User: Which surface of endoribonuclease YbeY, from Pseudomonadota, does this minibinder cover?

Target sequence: MAVAELEVDILANSQLWRGHEGLLSRALAAAAEVEGKFGTVSLLLGDDASVAELNQQFRGKSGPTNVLSFPPAAGSAEPGFLGDIALAAETIVEQANFQGKRFEIHAAHLVVHGFLHLIGYDHENPADADVMETRERVILASLGIEDPYA

Starting binder: MISVEDHMKLVKKFFSEFDKLEDEKDKIKKTAEMMYLLYIFSKFNDEDKKKVIKLLKKMLKKSKFKLSRYLLKFFIRMSEFNYNKDKNVKYN

The two are predicted to dock like this:
Amino acid sequence: MAVAELEVDILANSQLWRGHEGLLSRALAAAAEVEGKFGTVSLLLGDDASVAELNQQFRGKSGPTNVLSFPPAAGSAEPGFLGDIALAAETIVEQANFQGKRFEIHAAHLVVHGFLHLIGYDHENPADADVMETRERVILASLGIEDPYA
Amino acid sequence: MISVEDHMKLVKKFFSEFDKLEDEKDKIKKTAEMMYLLYIFSKFNDEDKKKVIKLLKKMLKKSKFKLSRYLLKFFIRMSEFNYNKDKNVKYN
Repeated sequence: MAVAELEVDILANSQLWRGHEGLLSRALAAAAEVEGKFGTVSLLLGDDASVAELNQQFRGKSGPTNVLSFPPAAGSAEPGFLGDIALAAETIVEQANFQGKRFEIHAAHLVVHGFLHLIGYDHENPADADVMETRERVILASLGIEDPYA
Repeated sequence: MISVEDHMKLVKKFFSEFDKLEDEKDKIKKTAEMMYLLYIFSKFNDEDKKKVIKLLKKMLKKSKFKLSRYLLKFFIRMSEFNYNKDKNVKYN
């Protein structure tokens, strides 16, 4: 009997993430349930330095960004592997403080955002952005998290 | 530039030491050091990158520990992203 669920492989390289892993796993699980997409996700609960290295190496951009998503390469991925998500702790803390949000709430939104990228959403134009944002609101509402775009 | 053999010695030492760590703070520091190993990997030519990836996958096949296995899988995936010149990274 197969159980449809999301597996989350968590790696942490900042103490700022301590105690928040459970909410972030639940946010990913909620996203998987709402979107009907299951498998394995790798989540790097990173620091700004680690994300900055990834950002430079893969985007050619200096400094960190809050979230990066790495969909698996076509033809080279393990069956059922959905990809990697990396979060930058210090950047997310700063953004949460600026927006008057709790750190874990802002992080939960960003990890949902990263998951939607792994399964094929984008925001290259306003229509695609509206679709993606609508899915984010639905998923976050299922967690009791208020609309991040309000 | 260090050789493929010397790089693999550093990688094997890194993961061996990681598996022995008990303290979460030490594991966090060690994970940051992995990013430096990815930087070194990025400086190899394509032939040597291919050799390193092959050796990393062989090393993964032998790994028995759950946490270091996830970290090694992550290291391999980022190495493959680099080798394939993959531009499909997504951001906010």

Advisor: It covers an exposed sheet and its surrounding helices and loops. Binder helix 2 runs past target N13 to Q15 and E53, while helix 4 lies over target L11, L54, F58, F70 and D84. The binder's tail reaches target S69, H113 and H117. All structures and binding changes here are computed, with no measurement to confirm them.

User: With the starting binder as the reference, what does I28M+Y39F do?

Advisor: It is predicted to bind about as tightly. In helix 2, methionine keeps isoleucine's packing on target N13 to Q15 and adds A12. Phenylalanine rests on target E53 as tyrosine does, so the hydroxyl seems dispensable.

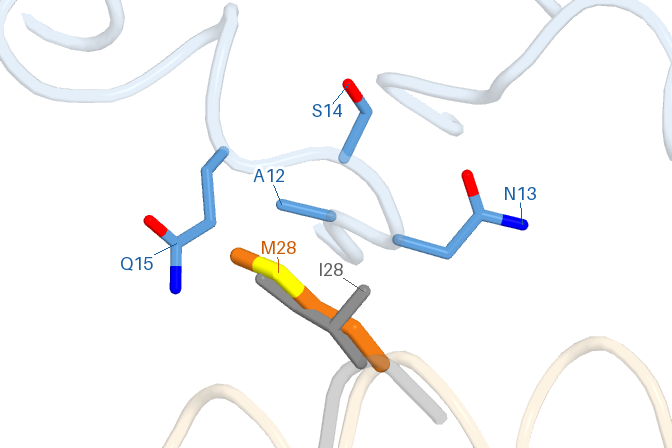
I28M beside target A12 to Q15, with the old side chain gray, the new one orange and target residues blue. Throughout, dashed lines are the polar contacts of just the one model drawn; the text counts only contacts that most of the models share.

User: And I28F?

Advisor: Predicted binding is again essentially unchanged. The ring covers target A12 to Q15, suggesting that this spot accepts various large hydrophobic side chains. The reference stays.

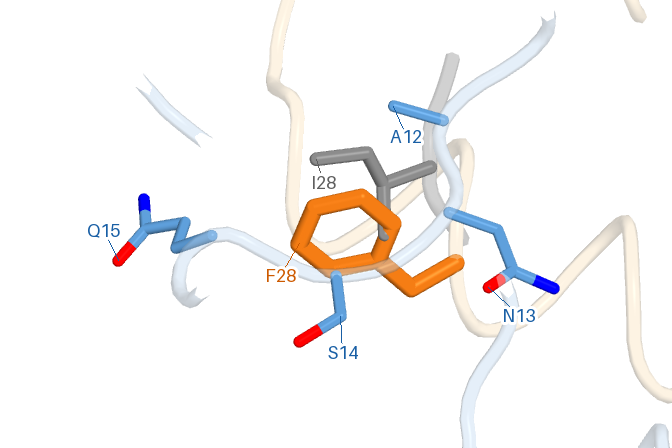
I28F beside target A12 to Q15.

User: What about K25E?

Advisor: This variant is predicted to bind far more tightly and becomes the reference. Lysine, in helix 2, only packs against target Q15, whereas glutamate also hydrogen-bonds to it. A negative charge probably suits the nearby target R18 better, too.

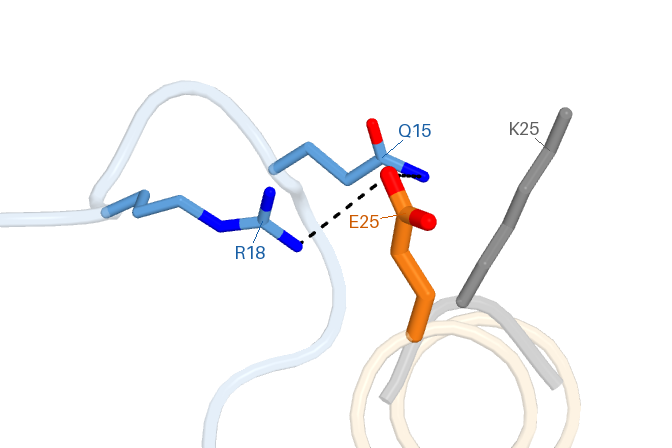
K25E with target Q15 and R18.

User: How does R77Y+N88V fare?

Advisor: It is predicted to bind far more weakly, with no reliable pose. In the reference, R77 of helix 4 forms a salt bridge with target D84 and a hydrogen bond with target S42, while the tail's N88 only grazes the target. Losing arginine's charge is the likelier cause, though neither substitution is isolated.

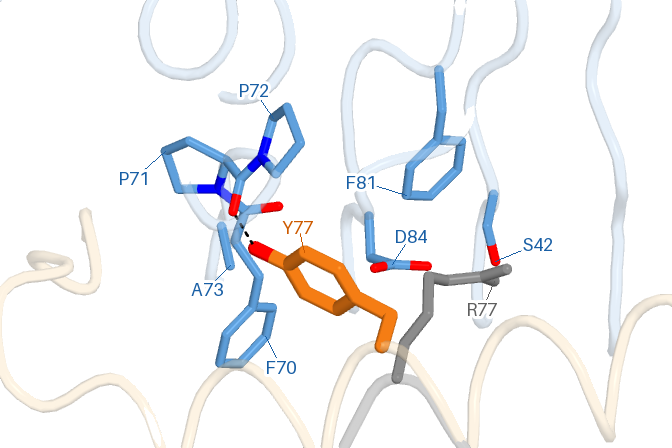
R77Y with target S42, F70, F81 and D84.

User: What happens with I28L+L38D?

Advisor: Much weaker binding is predicted. Leucine preserves the packing at position 28. Also in helix 2, L38 merely brushes target L54 and Q57, but aspartate brings a negative charge near target E53. Repulsion may contribute, and the binder's hydrogen bonds to target D9 and Q57 disappear.

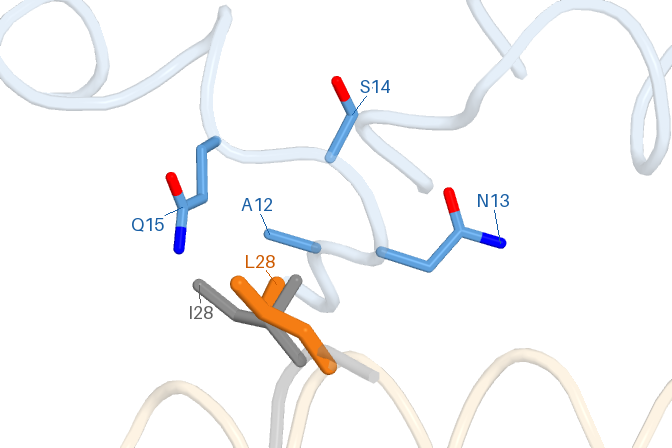
I28L beside target A12 to Q15.

User: And M78I+F81I, in helix 4?

Advisor: The pair is predicted to bind far more weakly. Both isoleucines touch target F58 and F70, but methionine's contacts with target L54 and D84 are gone. The branched side chains may fit this largely hydrophobic patch less well together.

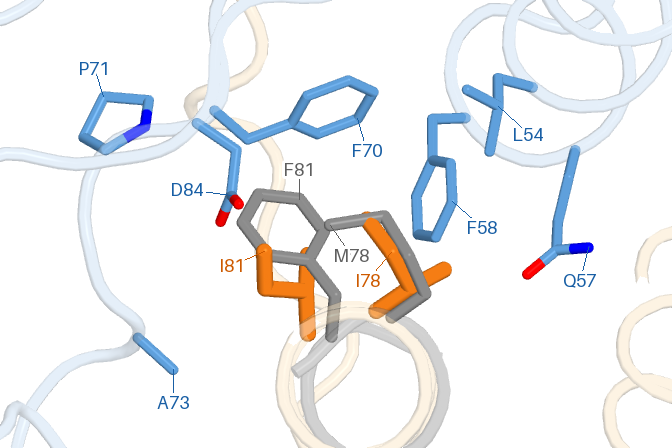
M78I+F81I with target L54, F58, F70 and D84.

User: What does Y70R+F81K do?

Advisor: It is predicted to bind more tightly, so the reference now carries K25E+Y70R+F81K. In helix 4, arginine replaces tyrosine's hydrogen bond to target D9 with a salt bridge and still packs on L11. Lysine's hydrocarbon stem retains the packing on target F58 and F70, while its tip hydrogen-bonds to the backbone of P71. Either substitution could account for the gain.

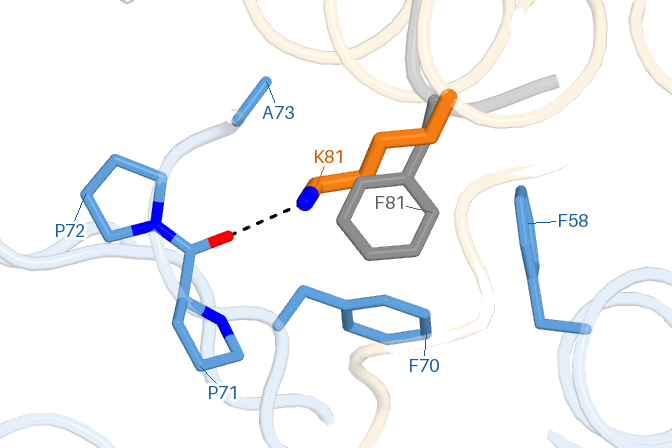
F81K with target F58, F70 and P71.

User: How about K29H+F74K?

Advisor: This one is predicted to bind far more weakly. Position 29 in helix 2 loses only a marginal contact with target Q15. In helix 4, F74 packs on target L11 and D84; lysine still touches L11, hydrogen-bonds to target S42 and forms a salt bridge with D84. Those bonds may not repay losing the ring and partly burying a charge.

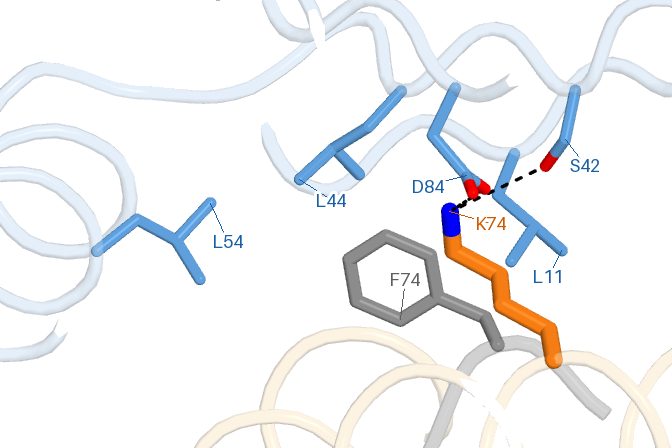
F74K with target L11, S42 and D84.

User: And M78Y?

Advisor: The prediction is much weaker binding. Tyrosine touches target L54, F58, F70 and D84 just as methionine does, but binder contacts with target A12 and N13 are lost. The rigid ring may be too bulky and shift the binder.

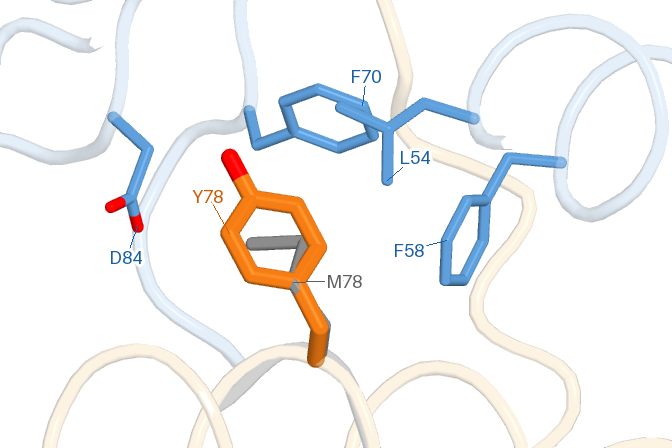
M78Y with target L54, F58, F70 and D84.

User: What about M78I alone?

Advisor: It is predicted to bind more weakly. Isoleucine keeps target L54 and F58 but loses F70 and D84, plausibly because it has a shorter reach than methionine.

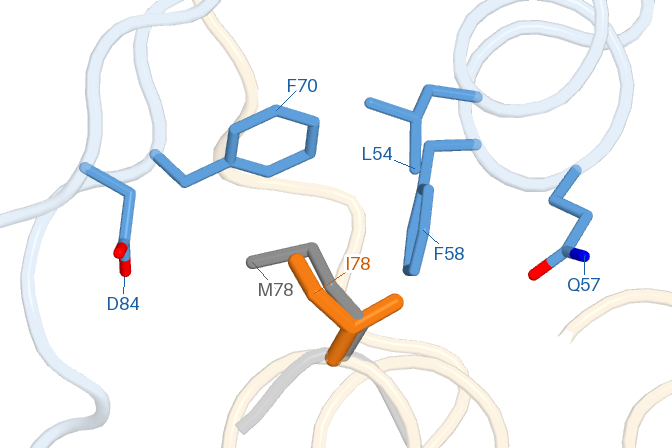
M78I with target L54, F58, F70 and D84.

User: What does E24K change?

Advisor: Predicted binding stays about level. Glutamate at this helix 2 position has no lasting contact, while lysine forms a salt bridge with target E21. An exposed ion pair may be worth little in water, and the reference is unchanged.

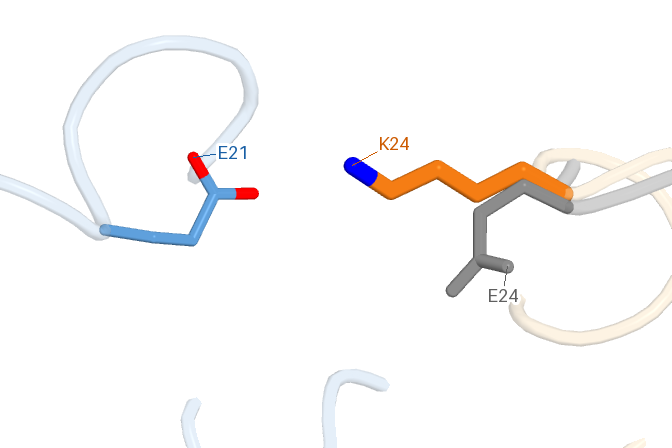
E24K with target E21.

User: And R77F+M78Q?

Advisor: The variant is predicted to bind far more weakly, and its placement is uncertain. Phenylalanine cannot reproduce arginine's bonds to target S42 and D84, and glutamine is polar where methionine meets target L54, F58 and F70. Either could be responsible.

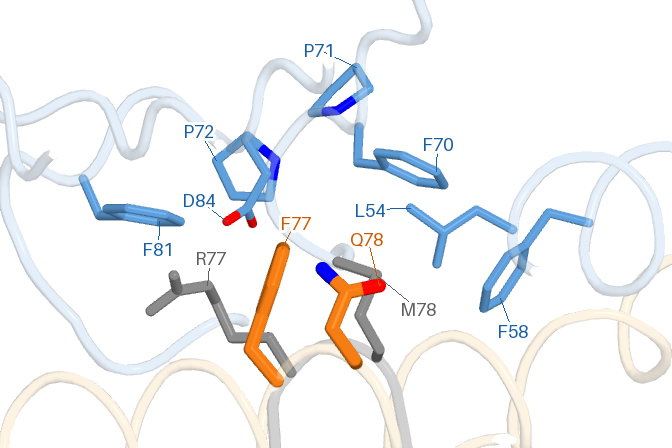
R77F+M78Q laid onto the earlier design's pose, with target L54, F58, F70 and D84.

User: How does F74Y fare?

Advisor: It is predicted to bind more weakly. The ring still packs on target L11 and D84, but the hydroxyl finds no bonding partner, and binder M78 loses target L54. As with lysine, a polar group seems unwelcome here.

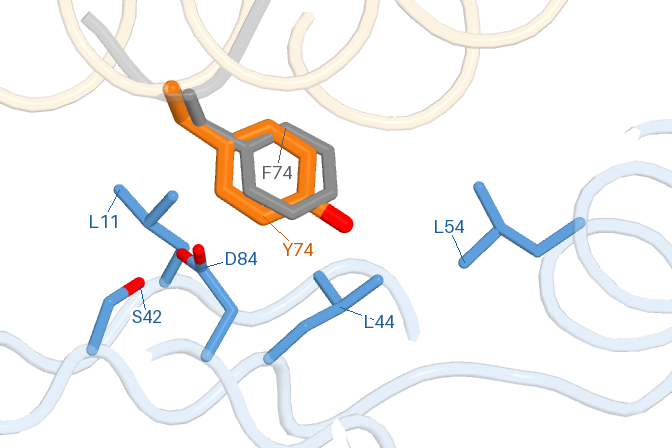
F74Y with target L11, L54 and D84.

User: What about A32E, in helix 2?

Advisor: Weaker binding is predicted. Alanine sits against target N13, whereas glutamate gives up that contact and approaches target D47, which probably repels it.

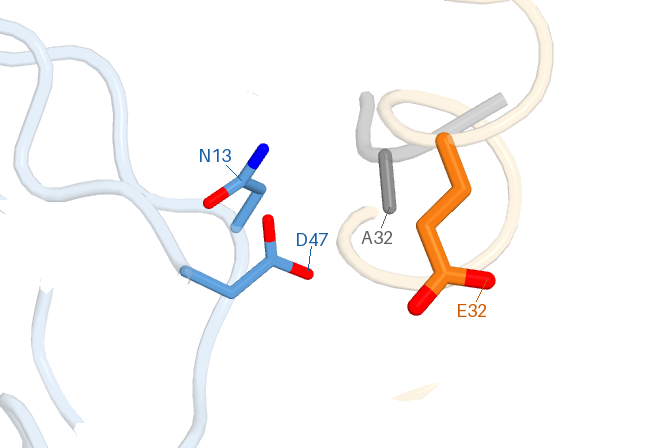
A32E with target N13 and D47.

User: And L67I, in helix 4?

Advisor: It is predicted to bind more weakly. Leucine only skims target I10 and L11, and isoleucine makes no stable contact. Helix 2 also loses some packing on target A12 and N13, but the contacts give no clear cause.

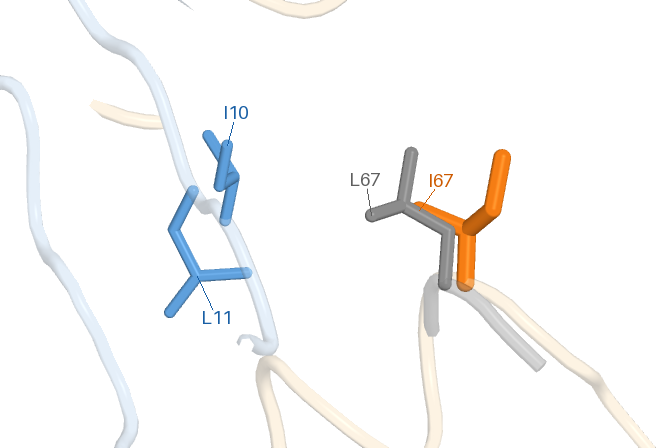
L67I with target I10 and L11.

User: What happens with E25D+I28A?

Advisor: Together they are predicted to bind more weakly. Aspartate keeps the packing on target Q15 and the salt bridge to R18 that glutamate has in the current reference. Alanine touches only target N13, where isoleucine spans A12 to Q15, so lost hydrophobic coverage is the likelier explanation.

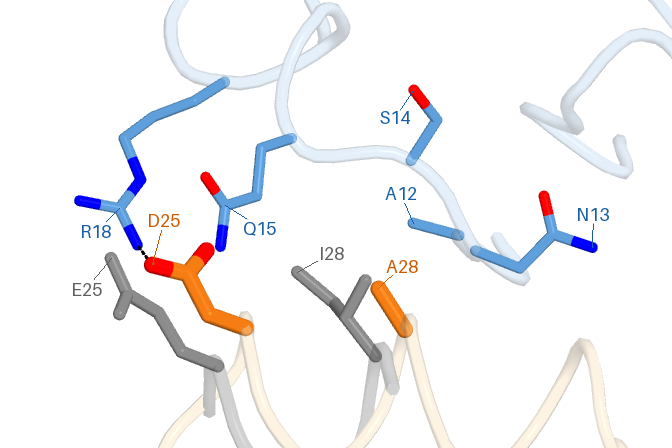
E25D+I28A with target A12 to Q15 and R18.

User: And S42A+F74Y?

Advisor: The predictions have this pair binding more weakly. Alanine in helix 2 packs on target Q57 as serine does, and tyrosine retains the ring's contacts with target L11 and D84. F74Y alone gives a similar outcome, so it may be enough to explain this one.

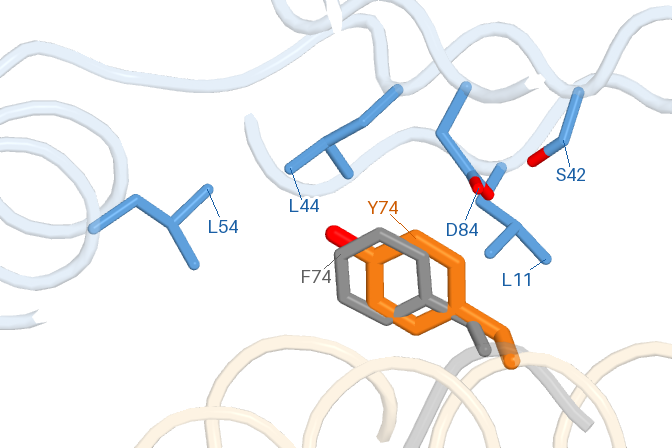
F74Y with target L11, L54 and D84.

User: What does Y39P+M78I do?

Advisor: It is predicted to bind more tightly and becomes the reference. Proline in helix 2 takes over tyrosine's packing on target E53, and isoleucine again covers only target L54 and F58. Since M78I alone weakens predicted binding, Y39P makes the difference in this background. Proline may reshape the helix: binder E24 gains a salt bridge to target R18, and binder E25 a backbone hydrogen bond to Q15. That mechanism remains an inference.

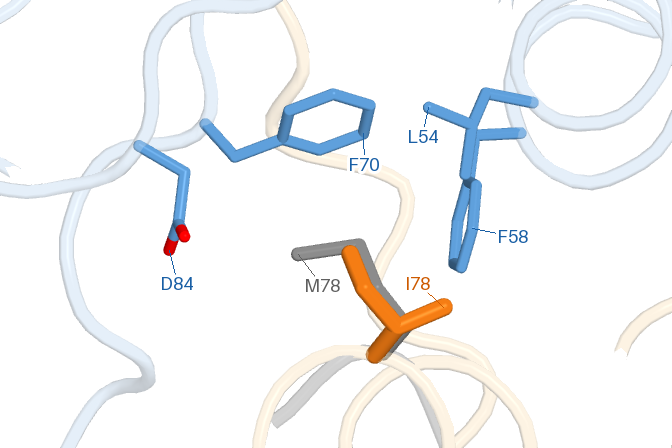
M78I with target L54, F58, F70 and D84.

User: Which design is best overall?

Advisor: The one carrying K25E+Y39P+Y70R+M78I+F81K. It has a confidently modelled interface and is predicted to bind far more tightly than the starting binder.

Final binder: MISVEDHMKLVKKFFSEFDKLEDEEDKIKKTAEMMYLLPIFSKFNDEDKKKVIKLLKKMLKKSKFKLSRRLLKFFIRISEKNYNKDKNVKYN

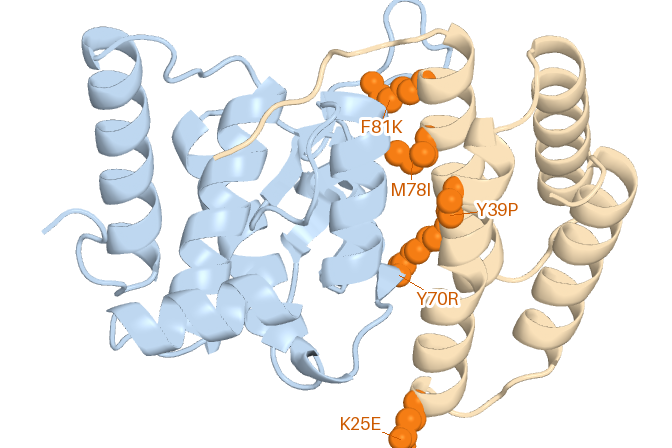
The final complex, with the target pale blue, the binder pale orange and side chains that differ from the start as orange spheres.

User: What does this target want from a binder?

Advisor: The predictions favor glutamate at binder position 25, near target Q15 and R18, a sizeable hydrophobic residue at 28 over target A12 to Q15, and alanine at 32. In helix 4, they favor leucine at 67, phenylalanine at 74 on target L11 and arginine at 77 for target D84. Arginine at 70 and lysine at 81 are favored as a pair, reaching target D9 and the backbone of P71. Position 78 suits a nonaromatic hydrophobic residue against target L54 and F58: methionine, or isoleucine when accompanied by proline at 39. The tail keeps contact with target S69, H113 and H117, though residues 89 to 92 are never varied.

The predictions argue against acidic residues at 32 or 38, near target D47 and E53, polar groups at 74, tyrosine at 78 and aromatic replacements for R77, although the evidence at 38 and 77 comes only from paired substitutions.